The site on this putative transcriptional regulator from Bacillota poses a problem of polar chemistry. Its helices and loops present arginines, a lysine, acids and hydroxyls around a proline and a tyrosine, and a binder must compensate each polar group it covers for the water displaced.

Target sequence: MKNKIREIRKNKSITQTELANSIGISRPYLSDIERGVANPGGDIIIKIANYLNLLVEEIFFTNHVNHDEQKENPKYKNHVI

Starting antibody Fv, numbered sequentially along each chain: VH: EVQLVESGGGLVQPGGSLRLSCAASEFTISDYEISWVRQAPGKGLEWVSVIASGGRTYYADSVKGRFTISRDNSKNTLYLQMNSLRAEDTGVYYCARYDTGGFDYWGQGTLVTVSS VL: DIQMTQSPSSLSASVGDRVTITCQASQDIERNLNWYQQKPGKAPKLLIFDATKLQTGVPSRFSASGSGTDFTFTISSLQPEDIATYYCHQLDEVPYTFGQGTRLEIK

Folding the sequences together gives this model.
Amino acid sequence: MKNKIREIRKNKSITQTELANSIGISRPYLSDIERGVANPGGDIIIKIANYLNLLVEEIFFTNHVNHDEQKENPKYKNHVI
Amino acid sequence: EVQLVESGGGLVQPGGSLRLSCAASEFTISDYEISWVRQAPGKGLEWVSVIASGGRTYYADSVKGRFTISRDNSKNTLYLQMNSLRAEDTGVYYCARYDTGGFDYWGQGTLVTVSS
Amino acid sequence: DIQMTQSPSSLSASVGDRVTITCQASQDIERNLNWYQQKPGKAPKLLIFDATKLQTGVPSRFSASGSGTDFTFTISSLQPEDIATYYCHQLDEVPYTFGQGTRLEIK
Repeated sequence: MKNKIREIRKNKSITQTELANSIGISRPYLSDIERGVANPGGDIIIKIANYLNLLVEEIFFTNHVNHDEQKENPKYKNHVI
Repeated sequence: EVQLVESGGGLVQPGGSLRLSCAASEFTISDYEISWVRQAPGKGLEWVSVIASGGRTYYADSVKGRFTISRDNSKNTLYLQMNSLRAEDTGVYYCARYDTGGFDYWGQGTLVTVSS
Repeated sequence: DIQMTQSPSSLSASVGDRVTITCQASQDIERNLNWYQQKPGKAPKLLIFDATKLQTGVPSRFSASGSGTDFTFTISSLQPEDIATYYCHQLDEVPYTFGQGTRLEIK
């Protein structure tokens, strides 16, 4: 899962240890999340966003636009049922 | 008090296998990251492997594919399965608990000797 | 892999001396560096974590500084019980590499 956690955290002068402790995970696991090697659950993602005082989408990216409810583009997607 | 006790070391021939144990007391191993760290005779410390509290595992390149870290939560015990042992695997093997910012508790170590 | 270069490899000093050991990382590791003391025949003991923070129960003569790539460990007034090998250790990324160690002896 691509993200900007390391960039944002360093710009705010927050250490990995401080962030990891605040959200209840190990520092090594946070390091893997920052590198995009780990895919954290929704509760960890929300805790990171809350600690950094940003929206989830300001921190985390997907490779592409998700079409979660088949709602993609309204016109584009009723014909792909 | 928090304790870690390693066991299972011994003399083994190259190509052989050995399983190390690390019994924990006064804390639950599944709540912590725990590493194996080794030290060849007269040499420095070398990190070997870690199991994270969520169960994800990592290895040094020198042991990847030969060593497997695991735990048995019902026995509060960490394991290191060592296969295809080589002379350079000789050393004292420590288990160490990560907490806050570092390895705050270490066992006494168990000696592994790989020799013909 | 991150290489940790520790200096000096060995050091001899008198009781009361100020002792300085350095550690250099091959890349920026922020403050993800620890210092350990190991006495002969014993397991390592954590002294400093997060580059500068003193572990509970460690005497105040021990201190450390640095961030990024250059780190320093200091004993302000050497005591006889400080005979040991000292290691820096990075925890920025796997594999978590140690410096080669500094053997400290008392004259």

All structures and outcomes here are computed predictions, and real binding may differ.

## Trial 1: heavy-chain 33

Once heavy-chain Glu33→Ile was made, the predicted interaction was undermined. The glutamate, in CDR-H1, had hydrogen-bonded to target Ser26, which an isoleucine side chain cannot do. The variant could not be placed reliably, so that explanation is an inference.

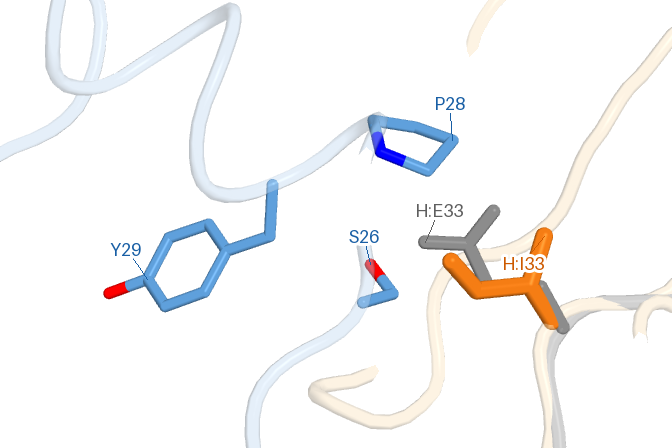
Heavy-chain Glu33→Ile overlaid on the earlier pose, with the old side chain gray, the new one orange, and target Ser26, Pro28 and Tyr29 blue. These views use one predicted model apiece and draw its polar contacts as dashes; the text follows the consensus of the predictions, so the two can differ.

## Trial 2: heavy-chain 98

The binder bearing heavy-chain Tyr98→Glu was predicted to underperform the working design, still the starting Fv. This CDR-H3 tyrosine had rested against target Pro28. No dependable pose emerged, but a carboxylate is probably a poor partner for proline's nonpolar ring.

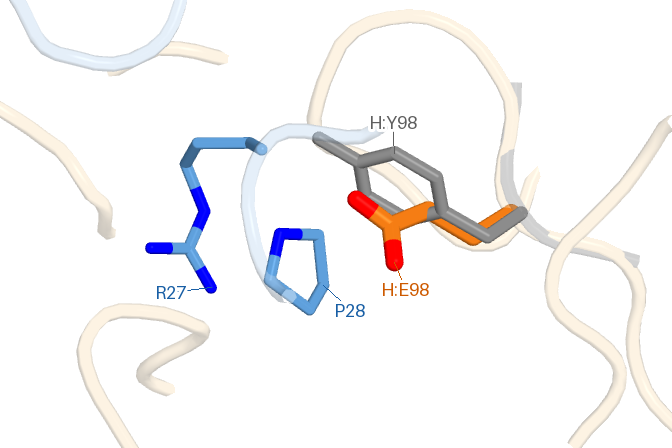
Heavy-chain Tyr98→Glu overlaid near target Arg27 and Pro28.

## Trial 3: heavy-chain 58, light-chain 30 and 96

The prediction for heavy-chain Tyr58→Ser with light-chain Glu30→Arg and Tyr96→Gly was a large loss, with the pose unresolved. Tyr58 had hydrogen-bonded to target Asp32, Glu30 had formed salt bridges with target Arg6 and Arg9, and Tyr96 had contacted target Pro28. An arginine facing arginines should be repelled, though any of the mutations could have contributed.

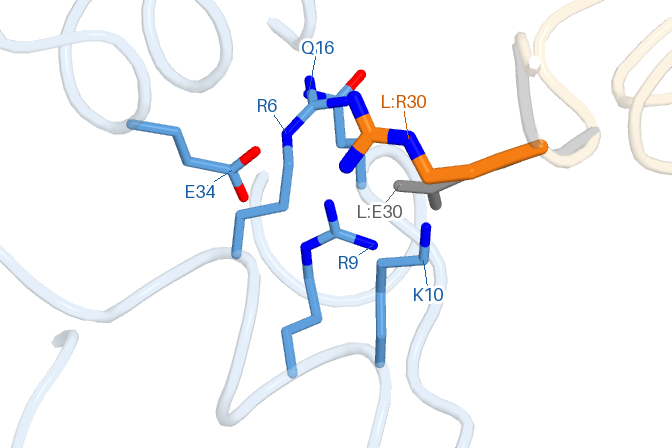
Light-chain Glu30→Arg overlaid near target Arg6, Arg9 and Lys10.

## Trial 4: light-chain 30, 91 and 96

After light-chain Glu30→Thr, Leu91→Ile and Tyr96→Leu, modelled binding deteriorated and placement became uncertain. The changes removed the charge facing target Arg6 and Arg9 and the ring against target Pro28, and put a β-branch where the backbone had bonded to target Arg27. Their effects could not be separated.

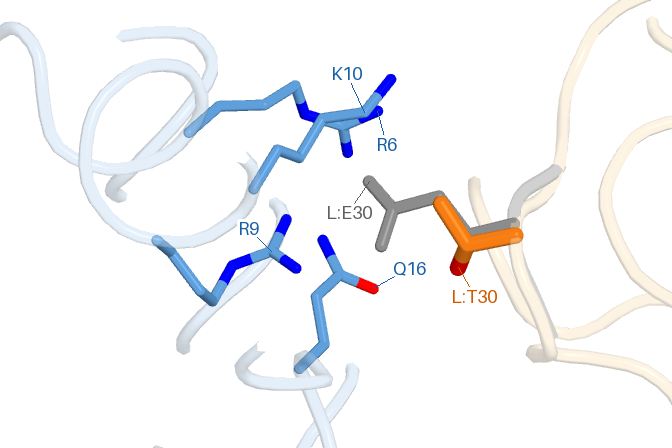
Light-chain Glu30→Thr overlaid near target Arg6, Arg9 and Lys10.

## Trial 5: heavy-chain 33

With heavy-chain Glu33→His in place, the computed interaction weakened, leaving no trustworthy pose. Histidine can hydrogen-bond, yet like isoleucine it fell short, suggesting that glutamate's reach or charge mattered near target Ser26.

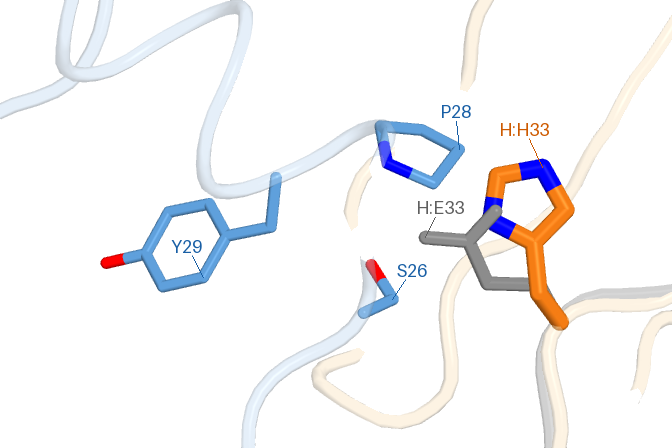
Heavy-chain Glu33→His overlaid near target Ser26, Pro28 and Tyr29.

## Trial 6: light-chain 94

The binder bearing light-chain Val94→Thr outperformed the working design in the prediction and replaced it. Valine, in CDR-L3, had made no persistent contact, and the similarly sized but polar threonine only grazed target Pro28.

The gain may have come from an accompanying shift in pose. Heavy-chain Tyr58 settled against target Pro28, while heavy-chain Tyr98 left that proline to pack against and hydrogen-bond with target Arg27. Hydrogen bonds from heavy-chain Glu33 to target Ser26 and light-chain Asn32 to target Gln16 were lost.

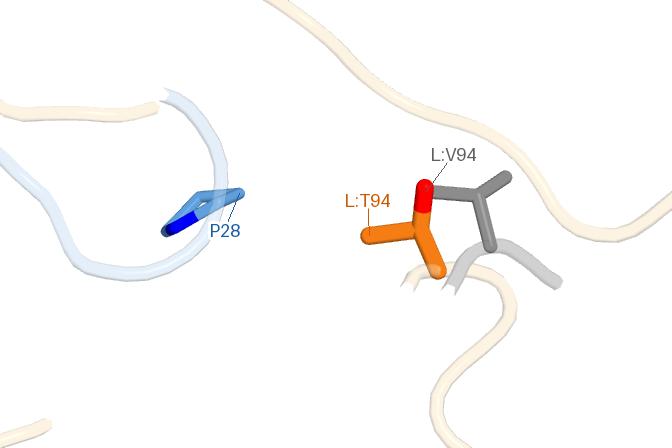
Light-chain Val94→Thr beside target Pro28.

## Trial 7: heavy-chain 52

For heavy-chain Ala52→Gly, the predicted result was a large loss. Both residues merely brushed target Ser26, but hydrogen bonds disappeared elsewhere: from heavy-chain Tyr98 and Gly101 to target Arg27, and from heavy-chain Thr100 to target Asn21. In this background, removing a CDR-H2 methyl apparently disturbed CDR-H3 indirectly.

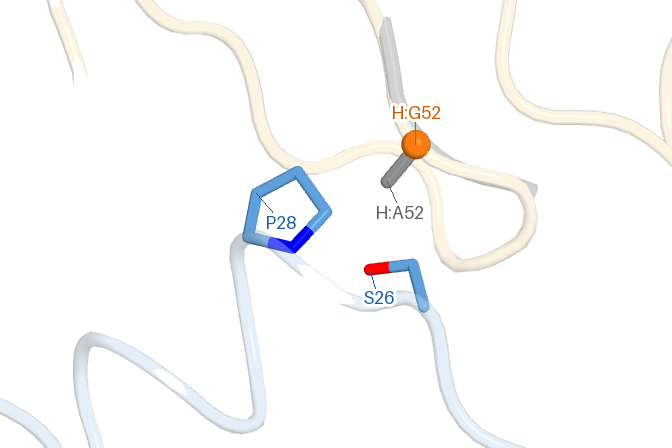
Heavy-chain Ala52→Gly beside target Ser26 and Pro28.

## Trial 8: heavy-chain 56, 58 and 101

After heavy-chain Arg56→Leu, Tyr58→His and Gly101→Asn, expected binding deteriorated. Position 56 exchanged packing against target Tyr29 for Val37. Histidine only skimmed target Asp32 and Val37, whereas tyrosine had bonded to Asp32 and leaned on Pro28. Asn101 lost glycine's backbone bond to target Arg27. The pose shifted and heavy-chain Tyr98 returned from target Arg27 to Pro28, but no single mutation could be blamed.

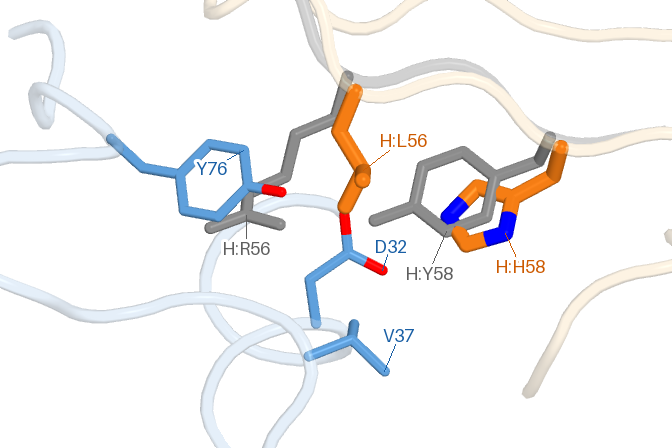
Heavy-chain Tyr58→His and Arg56→Leu near target Asp32, Val37 and Tyr76, with the old binder overlaid on the new pose.

## Trial 9: light-chain 28

Once light-chain Asp28→Tyr was made, the modelled interaction was severely undermined. This CDR-L1 aspartate had formed a salt bridge with target Lys10 and a backbone hydrogen bond to target Arg6. The variant had no reliable pose, plausibly because a bulky neutral ring could not replace the charge pair.

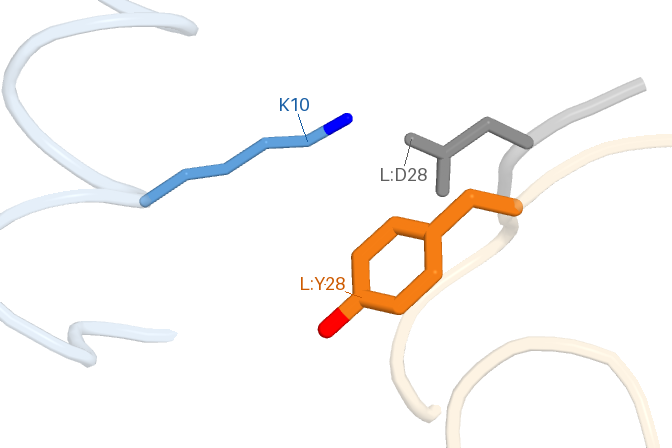
Light-chain Asp28→Tyr beside target Lys10.

## Trial 10: heavy-chain 34, 52 and 100

The binder bearing heavy-chain Ile34→Met, Ala52→Gly and Thr100→Arg was predicted to outperform the working design, and all three were carried forward. Position 34 made no lasting contact either way, and position 52 still brushed target Ser26. Arg100 traded threonine's backbone bond to target Asn21 for glancing contacts with target Thr17 and Asn21.

These contacts do not explain the gain. Since Gly52 alone had been very damaging, its effect apparently depended on one or both companions.

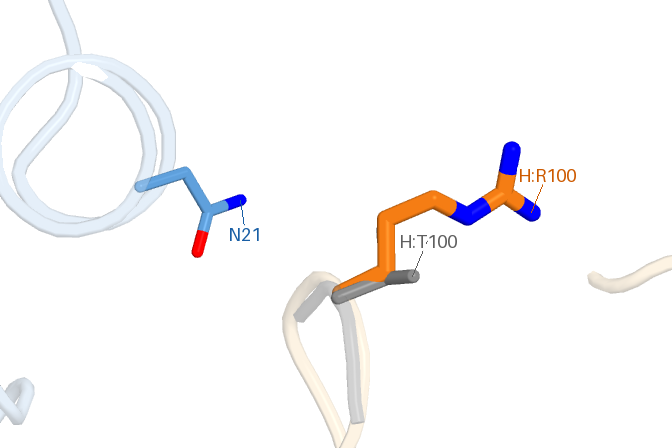
Heavy-chain Thr100→Arg beside target Asn21.

## Trial 11: light-chain 30

The binding prediction for light-chain Glu30→Asp was a gain, and the mutation joined the working design. Aspartate gave up target Arg6 but kept the salt bridge to Arg9 and packing against Lys10, while light-chain Asp50 gained contact with target Thr15. The shorter acid may have let the light chain seat better without sacrificing charge.

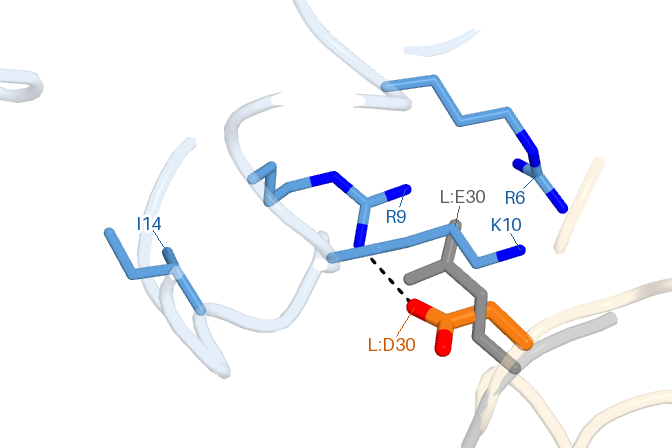
Light-chain Glu30→Asp among target Arg6, Arg9, Lys10 and Ile14.

## Trial 12: light-chain 28

After light-chain Asp28→Arg, computed binding deteriorated sharply and no convincing pose remained. A positive charge replaced the acid paired with target Lys10. Together with the tyrosine result, this suggested a need for a small, negative side chain.

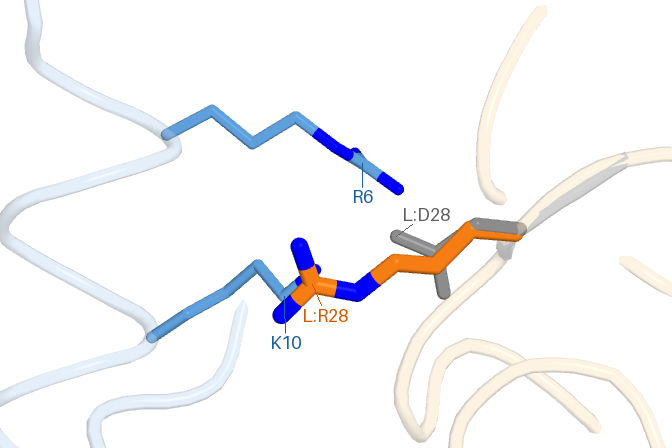
Light-chain Asp28→Arg overlaid near target Arg6 and Lys10.

## Trial 13: light-chain 92

With light-chain Asp92→Leu in place, the predicted interaction weakened. Backbone bonds to target Gln16 and Ser31 survived, but the salt bridge to target Arg6 became simple packing, which was probably the main cost. Heavy-chain contacts also rearranged, with Glu33 gaining a salt bridge to target Arg27 and Arg56 losing its hydrogen bond to target Tyr29.

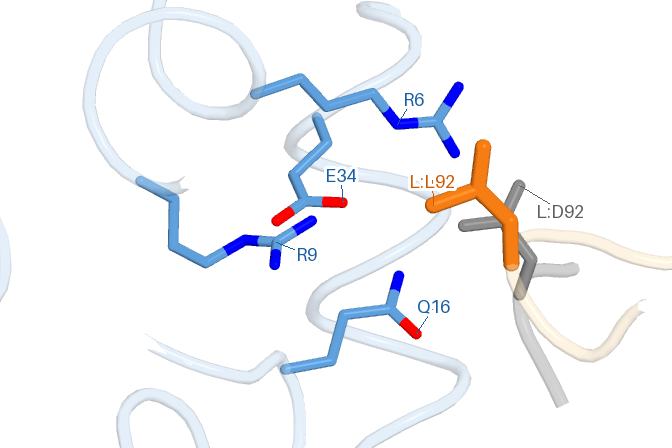
Light-chain Asp92→Leu among target Arg6, Arg9, Gln16 and Glu34.

## Trial 14: light-chain 94

The binder bearing light-chain Thr94→Ile fell far below the working design in the prediction. Isoleucine made fuller contact with target Pro28, but heavy-chain Tyr58 lost its hydrogen bond to target Asp32. As threonine had also beaten valine, a small polar group seemed more useful here than added hydrophobic contact.

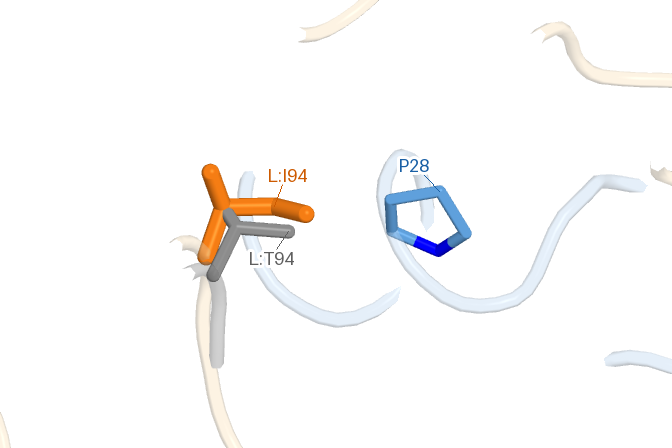
Light-chain Thr94→Ile beside target Pro28.

## Trial 15: light-chain 50

For light-chain Asp50→Met, the computed result was a large loss, with the pose in doubt. This CDR-L2 aspartate had lain against target Thr15, hydrogen-bonded to Thr17 and formed a salt bridge with Arg27. Methionine presumably could not replace those polar interactions.

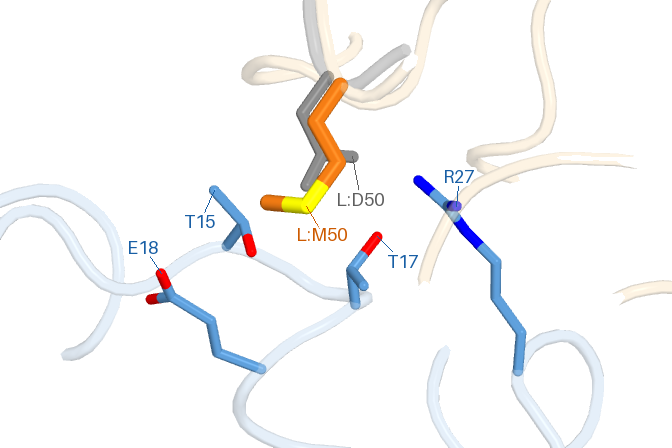
Light-chain Asp50→Met overlaid near target Thr15, Thr17, Glu18 and Arg27.

## The resulting design

The best design combined heavy-chain Ile34→Met, Ala52→Gly and Thr100→Arg with light-chain Glu30→Asp and Val94→Thr. It was predicted to bind far better than the start, through a confidently modelled interface.

Final sequence: VH: EVQLVESGGGLVQPGGSLRLSCAASEFTISDYEMSWVRQAPGKGLEWVSVIGSGGRTYYADSVKGRFTISRDNSKNTLYLQMNSLRAEDTGVYYCARYDRGGFDYWGQGTLVTVSS VL: DIQMTQSPSSLSASVGDRVTITCQASQDIDRNLNWYQQKPGKAPKLLIFDATKLQTGVPSRFSASGSGTDFTFTISSLQPEDIATYYCHQLDETPYTFGQGTRLEIK

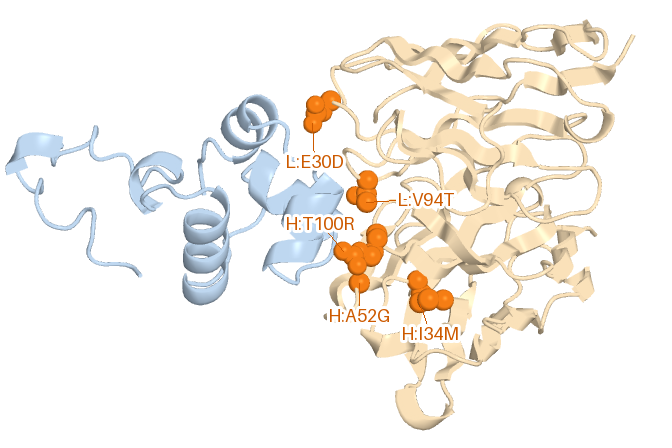
The final complex, with the target pale blue, the binder pale orange and the mutated side chains as orange spheres.

The predictions favor an acidic light chain facing the target's basic residues: Asp28 against Lys10, Asp30 against Arg9, Asp92 against Arg6 and Asp50 against Arg27. Light-chain Glu93 also paired with target Arg35, although it was never varied. On the heavy chain, they favor Glu33 beside target Ser26, Tyr98 against target Arg27 and, less directly tested, Tyr58 spanning target Pro28 and Asp32. Light-chain 94 is best served by a small polar residue such as threonine.

They argue against neutralizing or reversing the interface acids, trading polar partners for hydrophobic bulk, and introducing heavy-chain Gly52 without its companion mutations.